Binder edits against a Campylobacter showae TonB-dependent receptor domain

A loop leucine, touched by four residues of the starting nanobody, marked the site on the target, a TonB-dependent receptor domain-containing protein from Campylobacter showae. All structures were predicted, and the binding outcomes were computed from them rather than measured.

Target sequence: MSFFSRQNVFDKLILSQSYAYVNATIKKGDNAGKEVPYVSKHKFIFGADYEIVSDLHLFADYKFYSKKKDLNYDDISSRSIVDVGVSYKFKNGFGITGGVKNLFNKKYYDYQGKNSQTGIYEYSPANERNYYVEFKYTY

Starting nanobody: EVQLVESGGGLVQAGGSLRLSCAASGSTFNPLFIGWYRQAPGKQRVVVASIIGGYSTDYSNSVKGRFTISRDNAKNTVYLQMNSLKPEDTAVYYCWLITRRGDEYWGQGTQVTVSS

Structure prediction before any mutation:
Amino acid sequence: MSFFSRQNVFDKLILSQSYAYVNATIKKGDNAGKEVPYVSKHKFIFGADYEIVSDLHLFADYKFYSKKKDLNYDDISSRSIVDVGVSYKFKNGFGITGGVKNLFNKKYYDYQGKNSQTGIYEYSPANERNYYVEFKYTY
Amino acid sequence: EVQLVESGGGLVQAGGSLRLSCAASGSTFNPLFIGWYRQAPGKQRVVVASIIGGYSTDYSNSVKGRFTISRDNAKNTVYLQMNSLKPEDTAVYYCWLITRRGDEYWGQGTQVTVSS
């Protein structure tokens, strides 16, 4: 189950909210009926994108993950992950975006959800704080 | 279906080394989680080492620096290299995985005994 909502505030600020609920359980084996480890049942994402000056944007995402279980079924507390970035779009169609993922360097394992085409659960490992630059060209 | 077969257990003196192997057969070898648990006599089965998402490794504090988990995707095999073994490492070691479809599989277990 998931929700998404987006607001444009005074043409310079875009706010977004999404919520996902995941009930992932082990289907068979000794731990059948128990939750899949490292899966948070509740995930909130709050995003903000602010146009500082024309074509220059500052953005941030706040991601909240509820409690989950480790591989011994001990509790892992809730986590908050913050990403920030800046982007600029040149009028010739070239753009540049740079930022910091996991700004506060929280360690976690990230459950990516269920693939809607295959019906299988997908997982990607949590990265420590990292930095990126992207280049985009549209002609 | 996935079948897991452990090998490499045995008796070894303290300070010695063993390498455990776990061959996976059946389904595509791309698990969500794969790793090793151990169960000492009278104790709960606990995780020793794991590979999460195919490339993130994690170890229990009691084995960090002594044990190394690795995998060979061509052979559908995961390994546990155990160095500097201690009598406290004596246990049945189980290979374990959870598939990306949410199915859990366990191997039959292999005994590791470390004598002082």
């Amino acid at each position: 189950m998931s929700f998404f909502s987006r607001q444009n505030v005074f043409d310079k600020l875009i706010l977004s909210q999404s919520y996902a609920y995941v009930n992932a359980t082990i289907k068979k084996g000794d731990n059948a009926g128990k939750e899949v480890p490292y899966v948070s049942k509740h995930k909130f994402i709050f995003g903000a994108d602010y146009e500082i000056v024309s074509d220059l944007h500052l953005f941030a995402d706040y991601k909240f993950y509820s409690k989950k279980k480790d591989l011994n079924y001990d509790d892992i507390s809730s986590r908050s992950i913050v990403d920030v970035g800046v982007s600029y779009k040149f009028k010739n169609g070239f753009g540049i975006t740079g930022g910091v993922k996991n700004l506060f360097n929280k360690k976690y394992y990230d459950y990516q959800g269920k693939n809607s085409q295959t019906g299988i659960y997908e997982y990607s490992p949590a990265n420590e704080r990292n930095y990126y630059v992207e280049f985009k060209y549209t002609y | 279906e996935v079948q897991l077969v452990e090998s490499g257990g045995g008796l070894v003196q303290a300070g010695g080394s063993l390498r455990l192997s776990c061959a996976a057969s059946g389904s595509t070898f791309n698990p969500l989680f794969i790793g090793w648990y151990r169960q000492a006599p009278g104790k709960q089965r606990v995780v020793v080492a794991s590979i999460i998402g195919g490339y993130s490794t994690d170890y229990s504090n009691s084995v960090k620096g002594r044990f190394t988990i690795s995998r060979d995707n061509a052979k559908n095999t995961v390994y546990l290299q155990m160095n500097s073994l201690k009598p406290e490492d004596t246990a049945v070691y189980y290979c374990w995985l959870i598939t990306r479809r949410g199915d859990e599989y366990w191997g039959q277990g292999t005994q590791v005994t470390v004598s002082s």

That leucine, target Leu71, met binder Phe33, Tyr37, Val47 and Trp96. The binder's CDR3 loop ran along target Ile26 to Asn31, while CDR2 faced several target tyrosines. Numbering was sequential along each chain, not by an antibody scheme. Each step edited the template, the best binder so far.

Step 1 combined Gly53→Arg in CDR2 with Arg101→Leu and Gly102→Ala in CDR3. Gly53 had grazed target Tyr123, and the other two had hydrogen-bonded to target Lys27 through their backbones. The predicted interaction was essentially undisturbed by these edits, and the template stayed. Arg53 found no steady partner and Leu101 only brushed Lys27, while Ala102 kept the backbone bond, which needs no particular side chain.

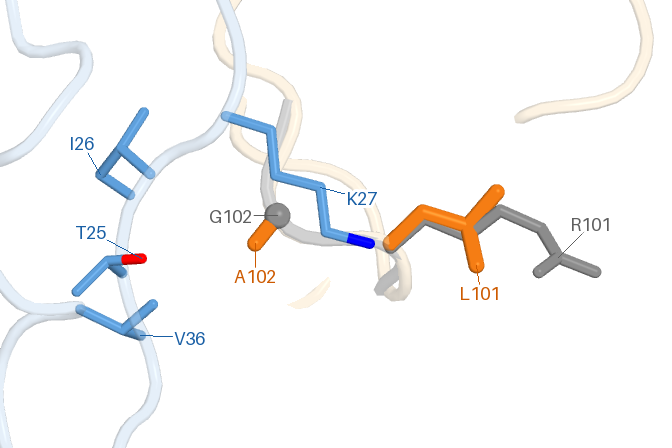
Gly102→Ala and Arg101→Leu, with old side chains gray, new ones orange, and target residues including Lys27 and Val36 blue. The close-ups each come from a single predicted structure, whose polar contacts are dashed; a bond that most other predictions lack is treated as absent in the text.

Step 2 made Trp96→Val, Arg100→Val and Arg101→Gln in CDR3, whose old residues touched target Leu71, Ile120 with Tyr121, and Lys27, respectively. The predicted consequence was greatly weakened binding. No reliable pose emerged. Losing the broad indole against Leu71 may have mattered, but that edit was not isolated.

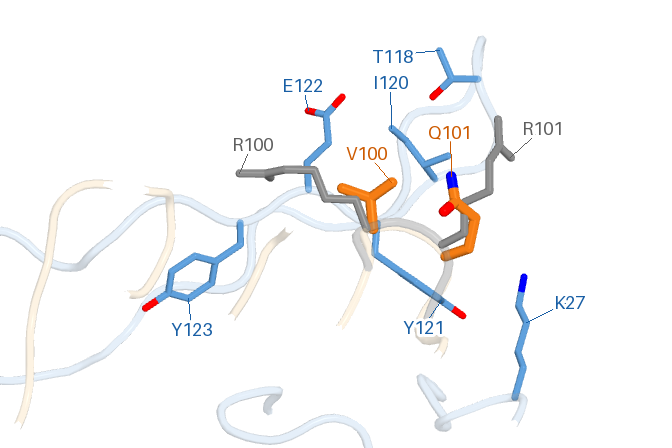
Arg100→Val and Arg101→Gln, overlaid on the earlier pose near target Lys27, Ile120 and Tyr121.

Step 3 introduced Gly53→Asn, Gly102→Glu and Asp103→Tyr. The glycines had offered no side chains to target Tyr123 and Lys27, and Asp103 had rested against target Lys28. The modelled hold on the target became tighter, and this variant became the template. Asn53 lay against Tyr123 and hydrogen-bonded to its backbone, while Tyr103 covered both lysines. Glu102 kept the backbone bond and added a salt bridge to Lys27, contact with target Val36 and a hydrogen bond to target Tyr121. Any of these additions could have contributed.

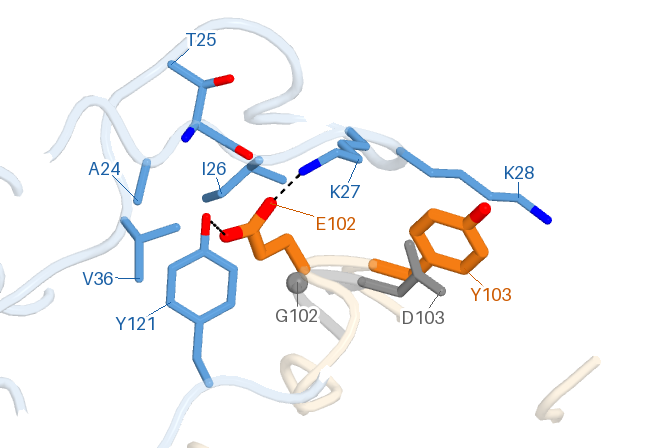
Gly102→Glu and Asp103→Tyr with target Lys27, Lys28, Val36 and Tyr121.

Step 4 paired Tyr55→Trp in CDR2 with Arg101→His. Tyr55 had leaned on target Pro125, and Arg101 now only skimmed target Lys27. The pair was predicted to be about affinity-neutral and was not kept. Trp55 still met Pro125, suggesting that either aromatic ring suited the proline, and His101 reached target Ile120 without evident benefit.

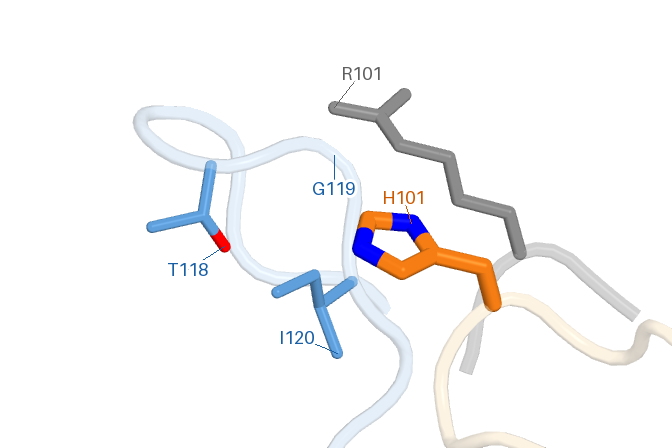
Arg101→His beside target Thr118, Gly119 and Ile120.

Step 5 made Leu32→Met in CDR1, Asn53→His and Glu104→Lys. Leu32 and Asn53 had touched target Tyr123. Glu104, in CDR3, had hydrogen-bonded to the backbones of target Lys28, Asp30 and Asn31, and to the Asn31 side chain. Following these edits, the binder was predicted to bind far more weakly, with no dependable pose. Lysine cannot accept hydrogen bonds as a carboxylate does, which offered one plausible cause.

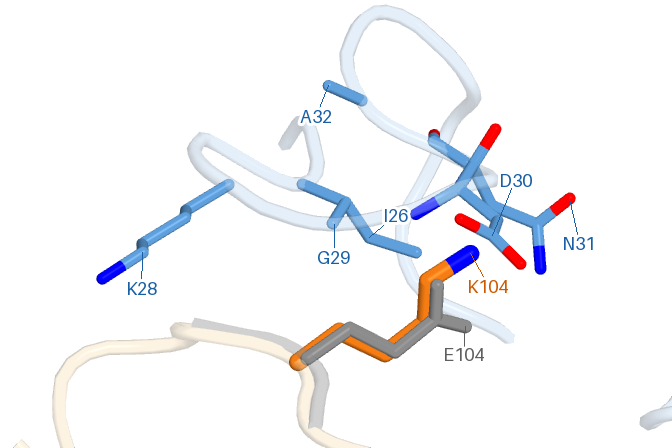
Glu104→Lys, overlaid on the earlier pose near target Lys28, Asp30 and Asn31.

Step 6 tried Asn53→Ile, Tyr55→Arg and Arg101→Gly, replacing contacts with target Tyr123, Pro125 and, marginally, Lys27. In predicted binding, the template had a large advantage. The variant could not be placed with confidence. Isoleucine lacks asparagine's hydrogen-bonding amide, arginine lacks a ring, and glycine may have loosened CDR3.

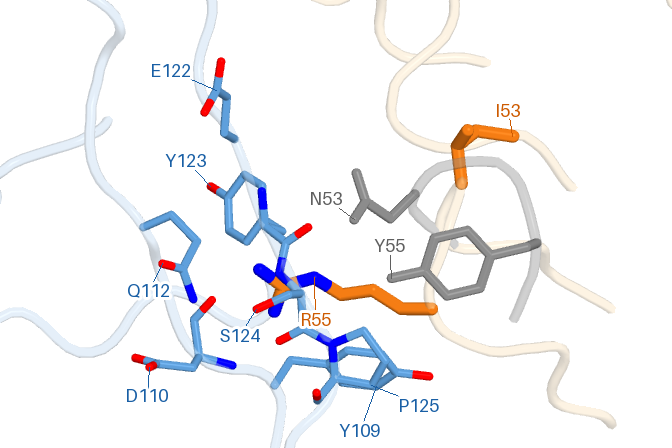
Asn53→Ile and Tyr55→Arg, overlaid on the earlier pose near target Tyr123 and Pro125.

Step 7 combined Ser50→Ile in CDR2, Tyr55→Met and Glu104→Thr. Ser50 had grazed target Leu71, Tyr55 had met target Pro125, and Glu104 had bonded to the loop around target Asn31. Due to these edits, the predicted interaction was severely undermined. The pose was unresolved, but threonine was probably too short to reproduce glutamate's bonds.

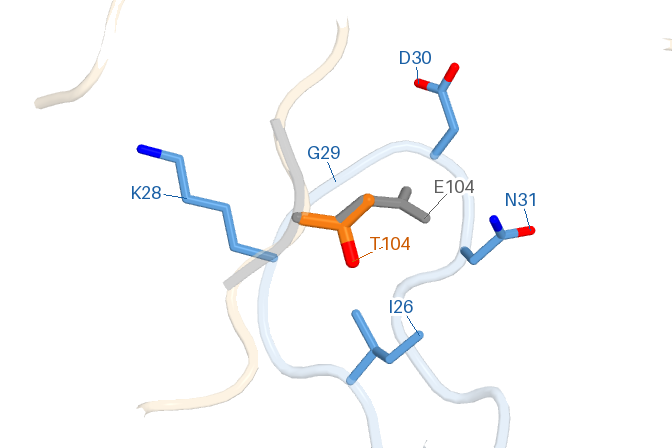
Glu104→Thr, overlaid on the earlier pose near target Asp30 and Asn31.

Step 8 made Asn53→Leu, Ile98→Phe and Glu102→Asp. Asn53 had bonded to target Tyr123, Ile98 in CDR3 had touched target Ile26, and Glu102 had paired with target Lys27. The computed consequence was much weaker binding, without a trustworthy pose. Crowding by phenylalanine, aspartate's shorter reach and the lost amide were all possible causes.

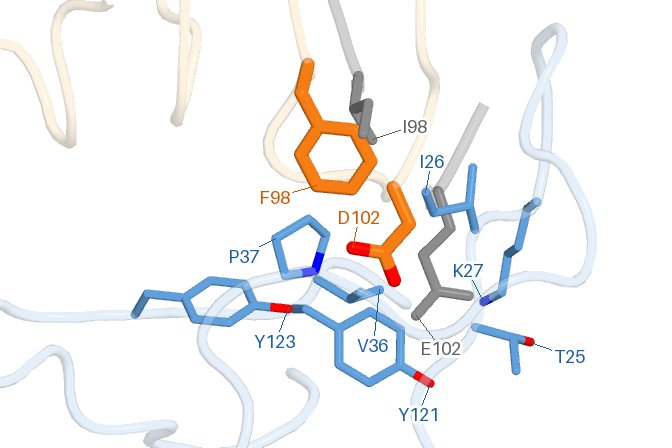
Glu102→Asp and Ile98→Phe with target Ile26, Lys27 and Val36.

Step 9 introduced Asn53→Tyr, Ser56→Arg and Glu104→Trp, at positions hydrogen-bonded to target Tyr123, Tyr109 and the Asn31 loop, respectively. The predicted hold became far looser. No pose was credible, perhaps because three polar contacts were handed to much bulkier side chains at once.

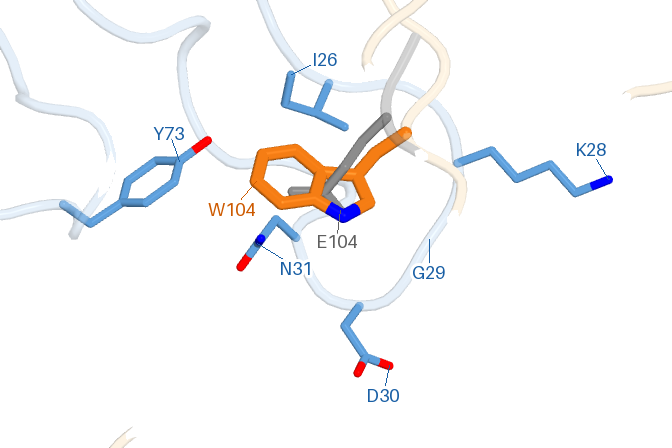
Glu104→Trp with target Lys28, Asp30, Asn31 and Tyr73.

Step 10 paired Phe33→Asn in CDR1 with Arg100→Phe. Phe33 had nestled among target Pro37, Tyr38 and Leu71, while Arg100 had touched target Ile120 and bonded to the target Tyr121 backbone. The pair was predicted to be strongly affinity-reducing. Its contacts were uncertain, though a small amide would probably fill that largely nonpolar patch poorly.

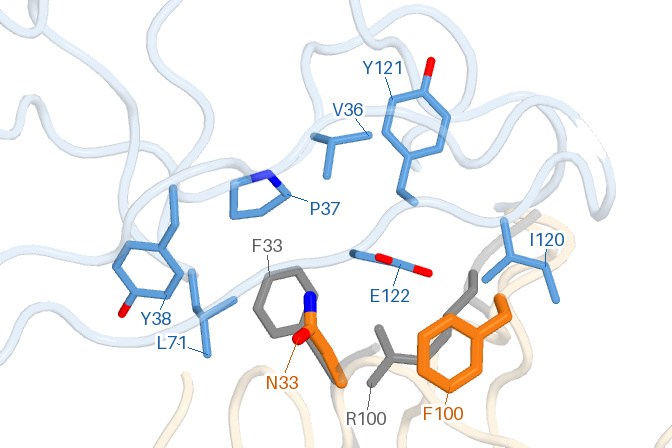
Phe33→Asn and Arg100→Phe, overlaid on the earlier pose near target Pro37, Leu71 and Ile120.

Step 11 made Glu102→Ser, Tyr103→Asn and Glu104→Gln, in the stretch lying along target Lys27 to Asn31. Following these edits, the binder was expected to bind much more weakly. No settled pose was found. Removing two negative charges and a ring beside the target's lysines may have cost both attraction and packing.

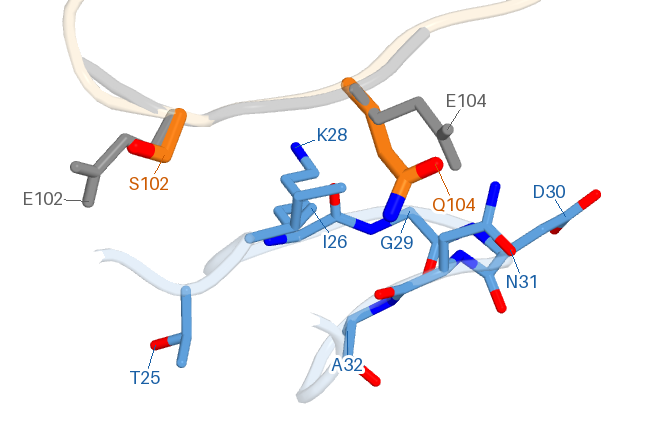
Glu104→Gln and Glu102→Ser, overlaid on the earlier pose near target Ile26, Lys28 and Asn31.

Step 12 combined Phe33→Pro, Tyr103→Asp and Tyr105→Pro. The old rings had met, respectively, the target Pro37 patch, target Lys27 and Lys28, and the edge of Lys28. Predicted binding favored the template by a wide margin. The variant's placement was unreliable; besides losing three rings, it carried prolines that may have distorted CDR1 and CDR3.

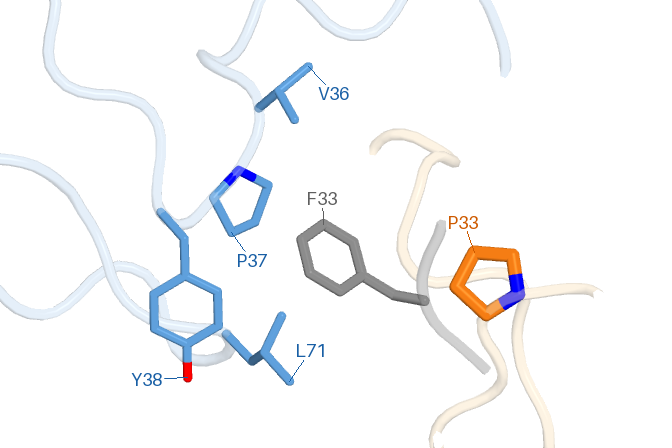
Phe33→Pro, overlaid on the earlier pose near target Pro37, Tyr38 and Leu71.

Step 13 tried Leu32→Gly, Phe33→Asn and Tyr55→Gln, where the old side chains lay against target Tyr123, the Pro37 patch and Pro125. Due to these edits, the modelled interaction was greatly undermined. No convincing pose remained, plausibly because nonpolar surface was stripped from CDR1 and CDR2 together.

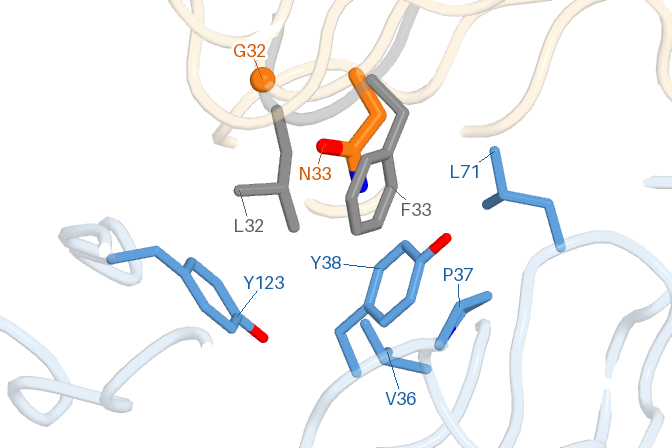
Phe33→Asn and Leu32→Gly, overlaid on the earlier pose near target Pro37, Tyr38 and Tyr123.

Step 14 paired Phe33→His with Glu102→Tyr. Phe33 had touched target Pro37, Tyr38 and Leu71, and Glu102 target Lys27, Val36 and Tyr121. The predicted consequence was strengthened binding, and the variant became the template. His33 stayed against Pro37 and Tyr38 and hydrogen-bonded to the Pro37 backbone. Tyr102 gave up the salt bridge and the Tyr121 bond, kept the Lys27 backbone bond, and lay on target Ala24 and Val36. The pose shifted: binder Ile52 reached Leu71, Leu32 left target Tyr123, and binder Tyr37 and Val47 lost hydrogen bonds to target Leu71 and Asn72. A hydrogen-bonding ring at 33, aromatic packing at 102, or both may have outweighed those losses.

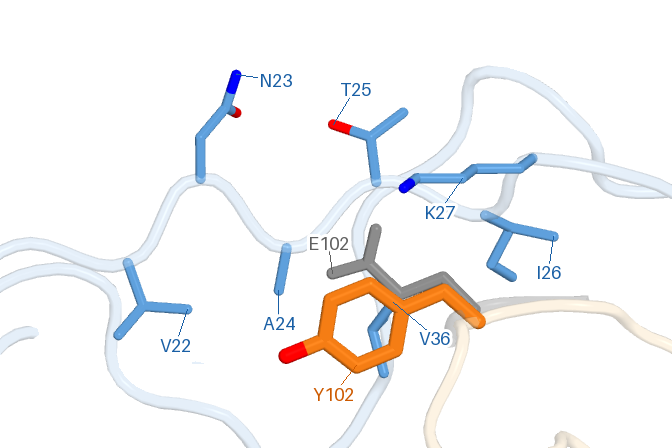
Glu102→Tyr near target Ala24, Lys27 and Val36, with the old binder overlaid on the new pose.

Step 15 made Ser56→Thr and Ile98→Leu. Ser56 now had no steady partner, and Ile98 touched target Ile26. The predicted hold was neither clearly tighter nor looser, so the template stayed. Thr56 remained unengaged, Leu98 met target Ile26 and Val36, and a shifted pose restored the bonds from binder Tyr37 and Val47. The added contacts did not explain the level result.

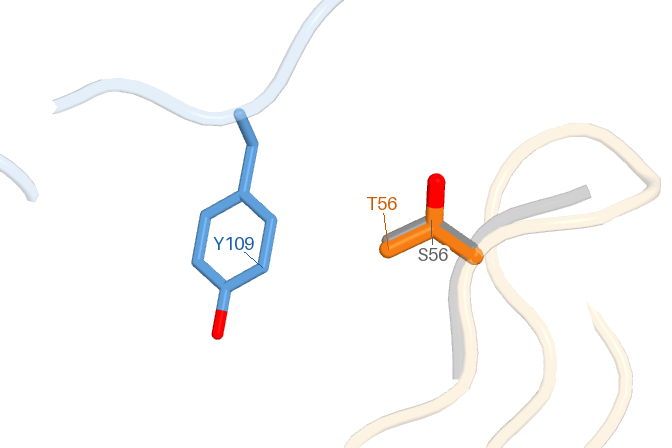
Ser56→Thr near target Tyr109, with the old binder overlaid on the new pose.

Step 16 introduced Tyr55→Glu, Tyr102→Ser and Tyr103→Phe. Tyr55 now brushed target Tyr111, Tyr102 covered target Ala24 and Val36, and Tyr103 met target Lys27 and Lys28. The set was predicted to be affinity-reducing. Glu55 had no stable contact, Phe103 retained both lysines, and Ser102 held Lys27 but lost Ala24 and Val36. As the pose moved, binder Tyr37 regained its bond and Ser56 reached Tyr111, apparently too little to replace the lost rings.

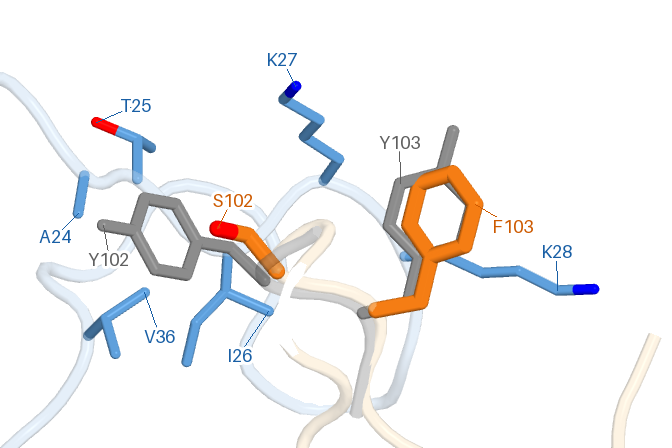
Tyr102→Ser and Tyr103→Phe near target Ala24, Lys27 and Lys28, with the old binder overlaid on the new pose.

Step 17 paired Tyr55→His with Tyr102→Ser, again replacing the rings beside target Tyr111 and over target Ala24 and Val36. Following these edits, the binder was predicted to bind more weakly. The pose shifted, His55 had no lasting contact, and Ser102 touched only target Lys27. Lost packing at 102 was the likelier cause, although this step and the previous one both also removed Tyr55.

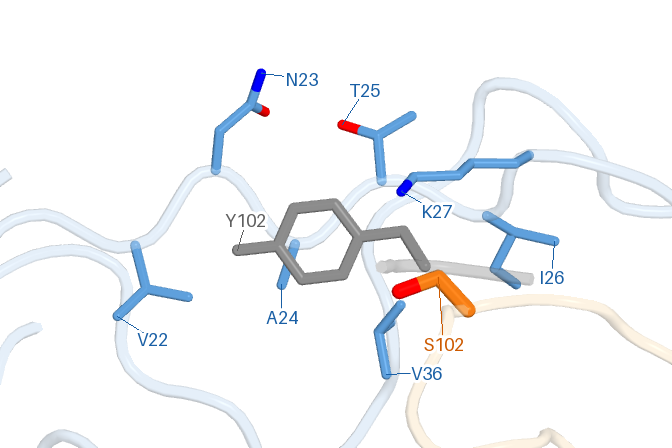
Tyr102→Ser with target Ala24, Lys27 and Val36.

Step 18 combined Ser56→Thr, Tyr59→Trp and Ile98→Leu. Neither CDR2 residue had a steady contact, while Ile98 touched target Ile26. In predicted binding, the advantage went to the variant, which became the template. In a shifted pose, Trp59 lay against target Tyr111, Leu98 kept Ile26, Thr56 stayed free, and binder His33 left target Tyr38. Because the other two edits had been neutral together in step 15, the gain pointed to Trp59 in this background, probably through its larger ring reaching Tyr111.

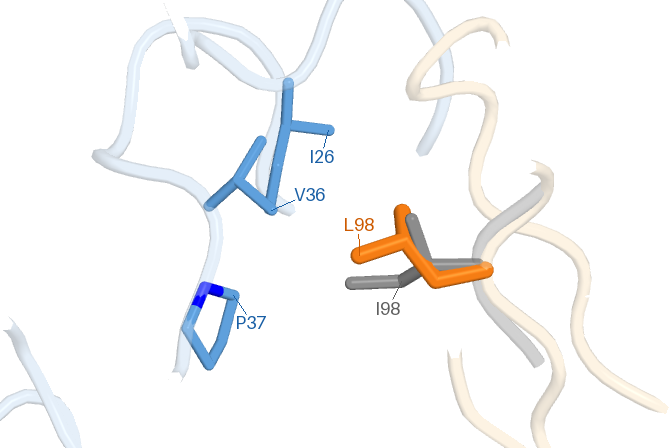
Ile98→Leu near target Ile26, Val36 and Pro37, with the old binder overlaid on the new pose.

The step 18 design was the best overall, carrying Phe33→His, Gly53→Asn, Ser56→Thr, Tyr59→Trp, Ile98→Leu, Gly102→Tyr and Asp103→Tyr. Its predicted binding was far better than the starting design's, although its interface was modelled with only moderate confidence.

Final nanobody: EVQLVESGGGLVQAGGSLRLSCAASGSTFNPLHIGWYRQAPGKQRVVVASIINGYTTDWSNSVKGRFTISRDNAKNTVYLQMNSLKPEDTAVYYCWLLTRRYYEYWGQGTQVTVSS

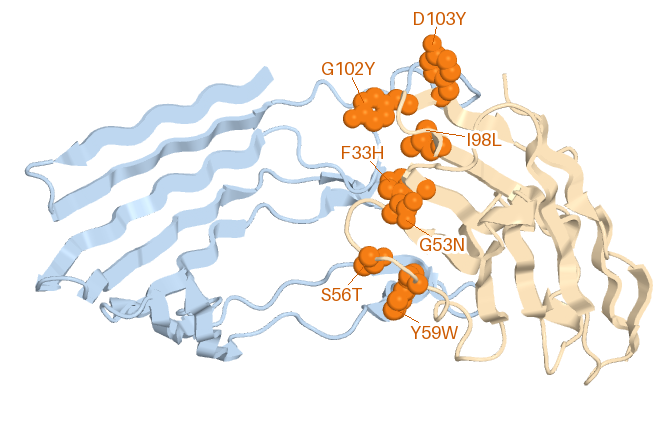
The final complex, with the target pale blue, the binder pale orange and side chains that differ from the start as orange spheres.

The predictions favored a CDR3 that paired backbones with target Lys27 and Lys28. It carried tyrosine at 102 over target Ala24 and Val36, an aromatic at 103 against the lysines, isoleucine or leucine at 98 on target Ile26, and glutamate at 104 bonding to target Asp30 and Asn31. Elsewhere they favored a ring at binder position 33, with histidine able to bond to target Pro37, and tryptophan at 59 against target Tyr111. Nonpolar binder Val47, Ile52 and Trp96 surrounded target Leu71.

The predictions disfavored variants that replaced binder Glu104 or Trp96, put asparagine or proline at 33, shortened 102 to serine or aspartate, or exchanged Asn53 for bulkier or nonpolar residues. Those edits always came with others, so each remained a caution rather than a demonstrated cause.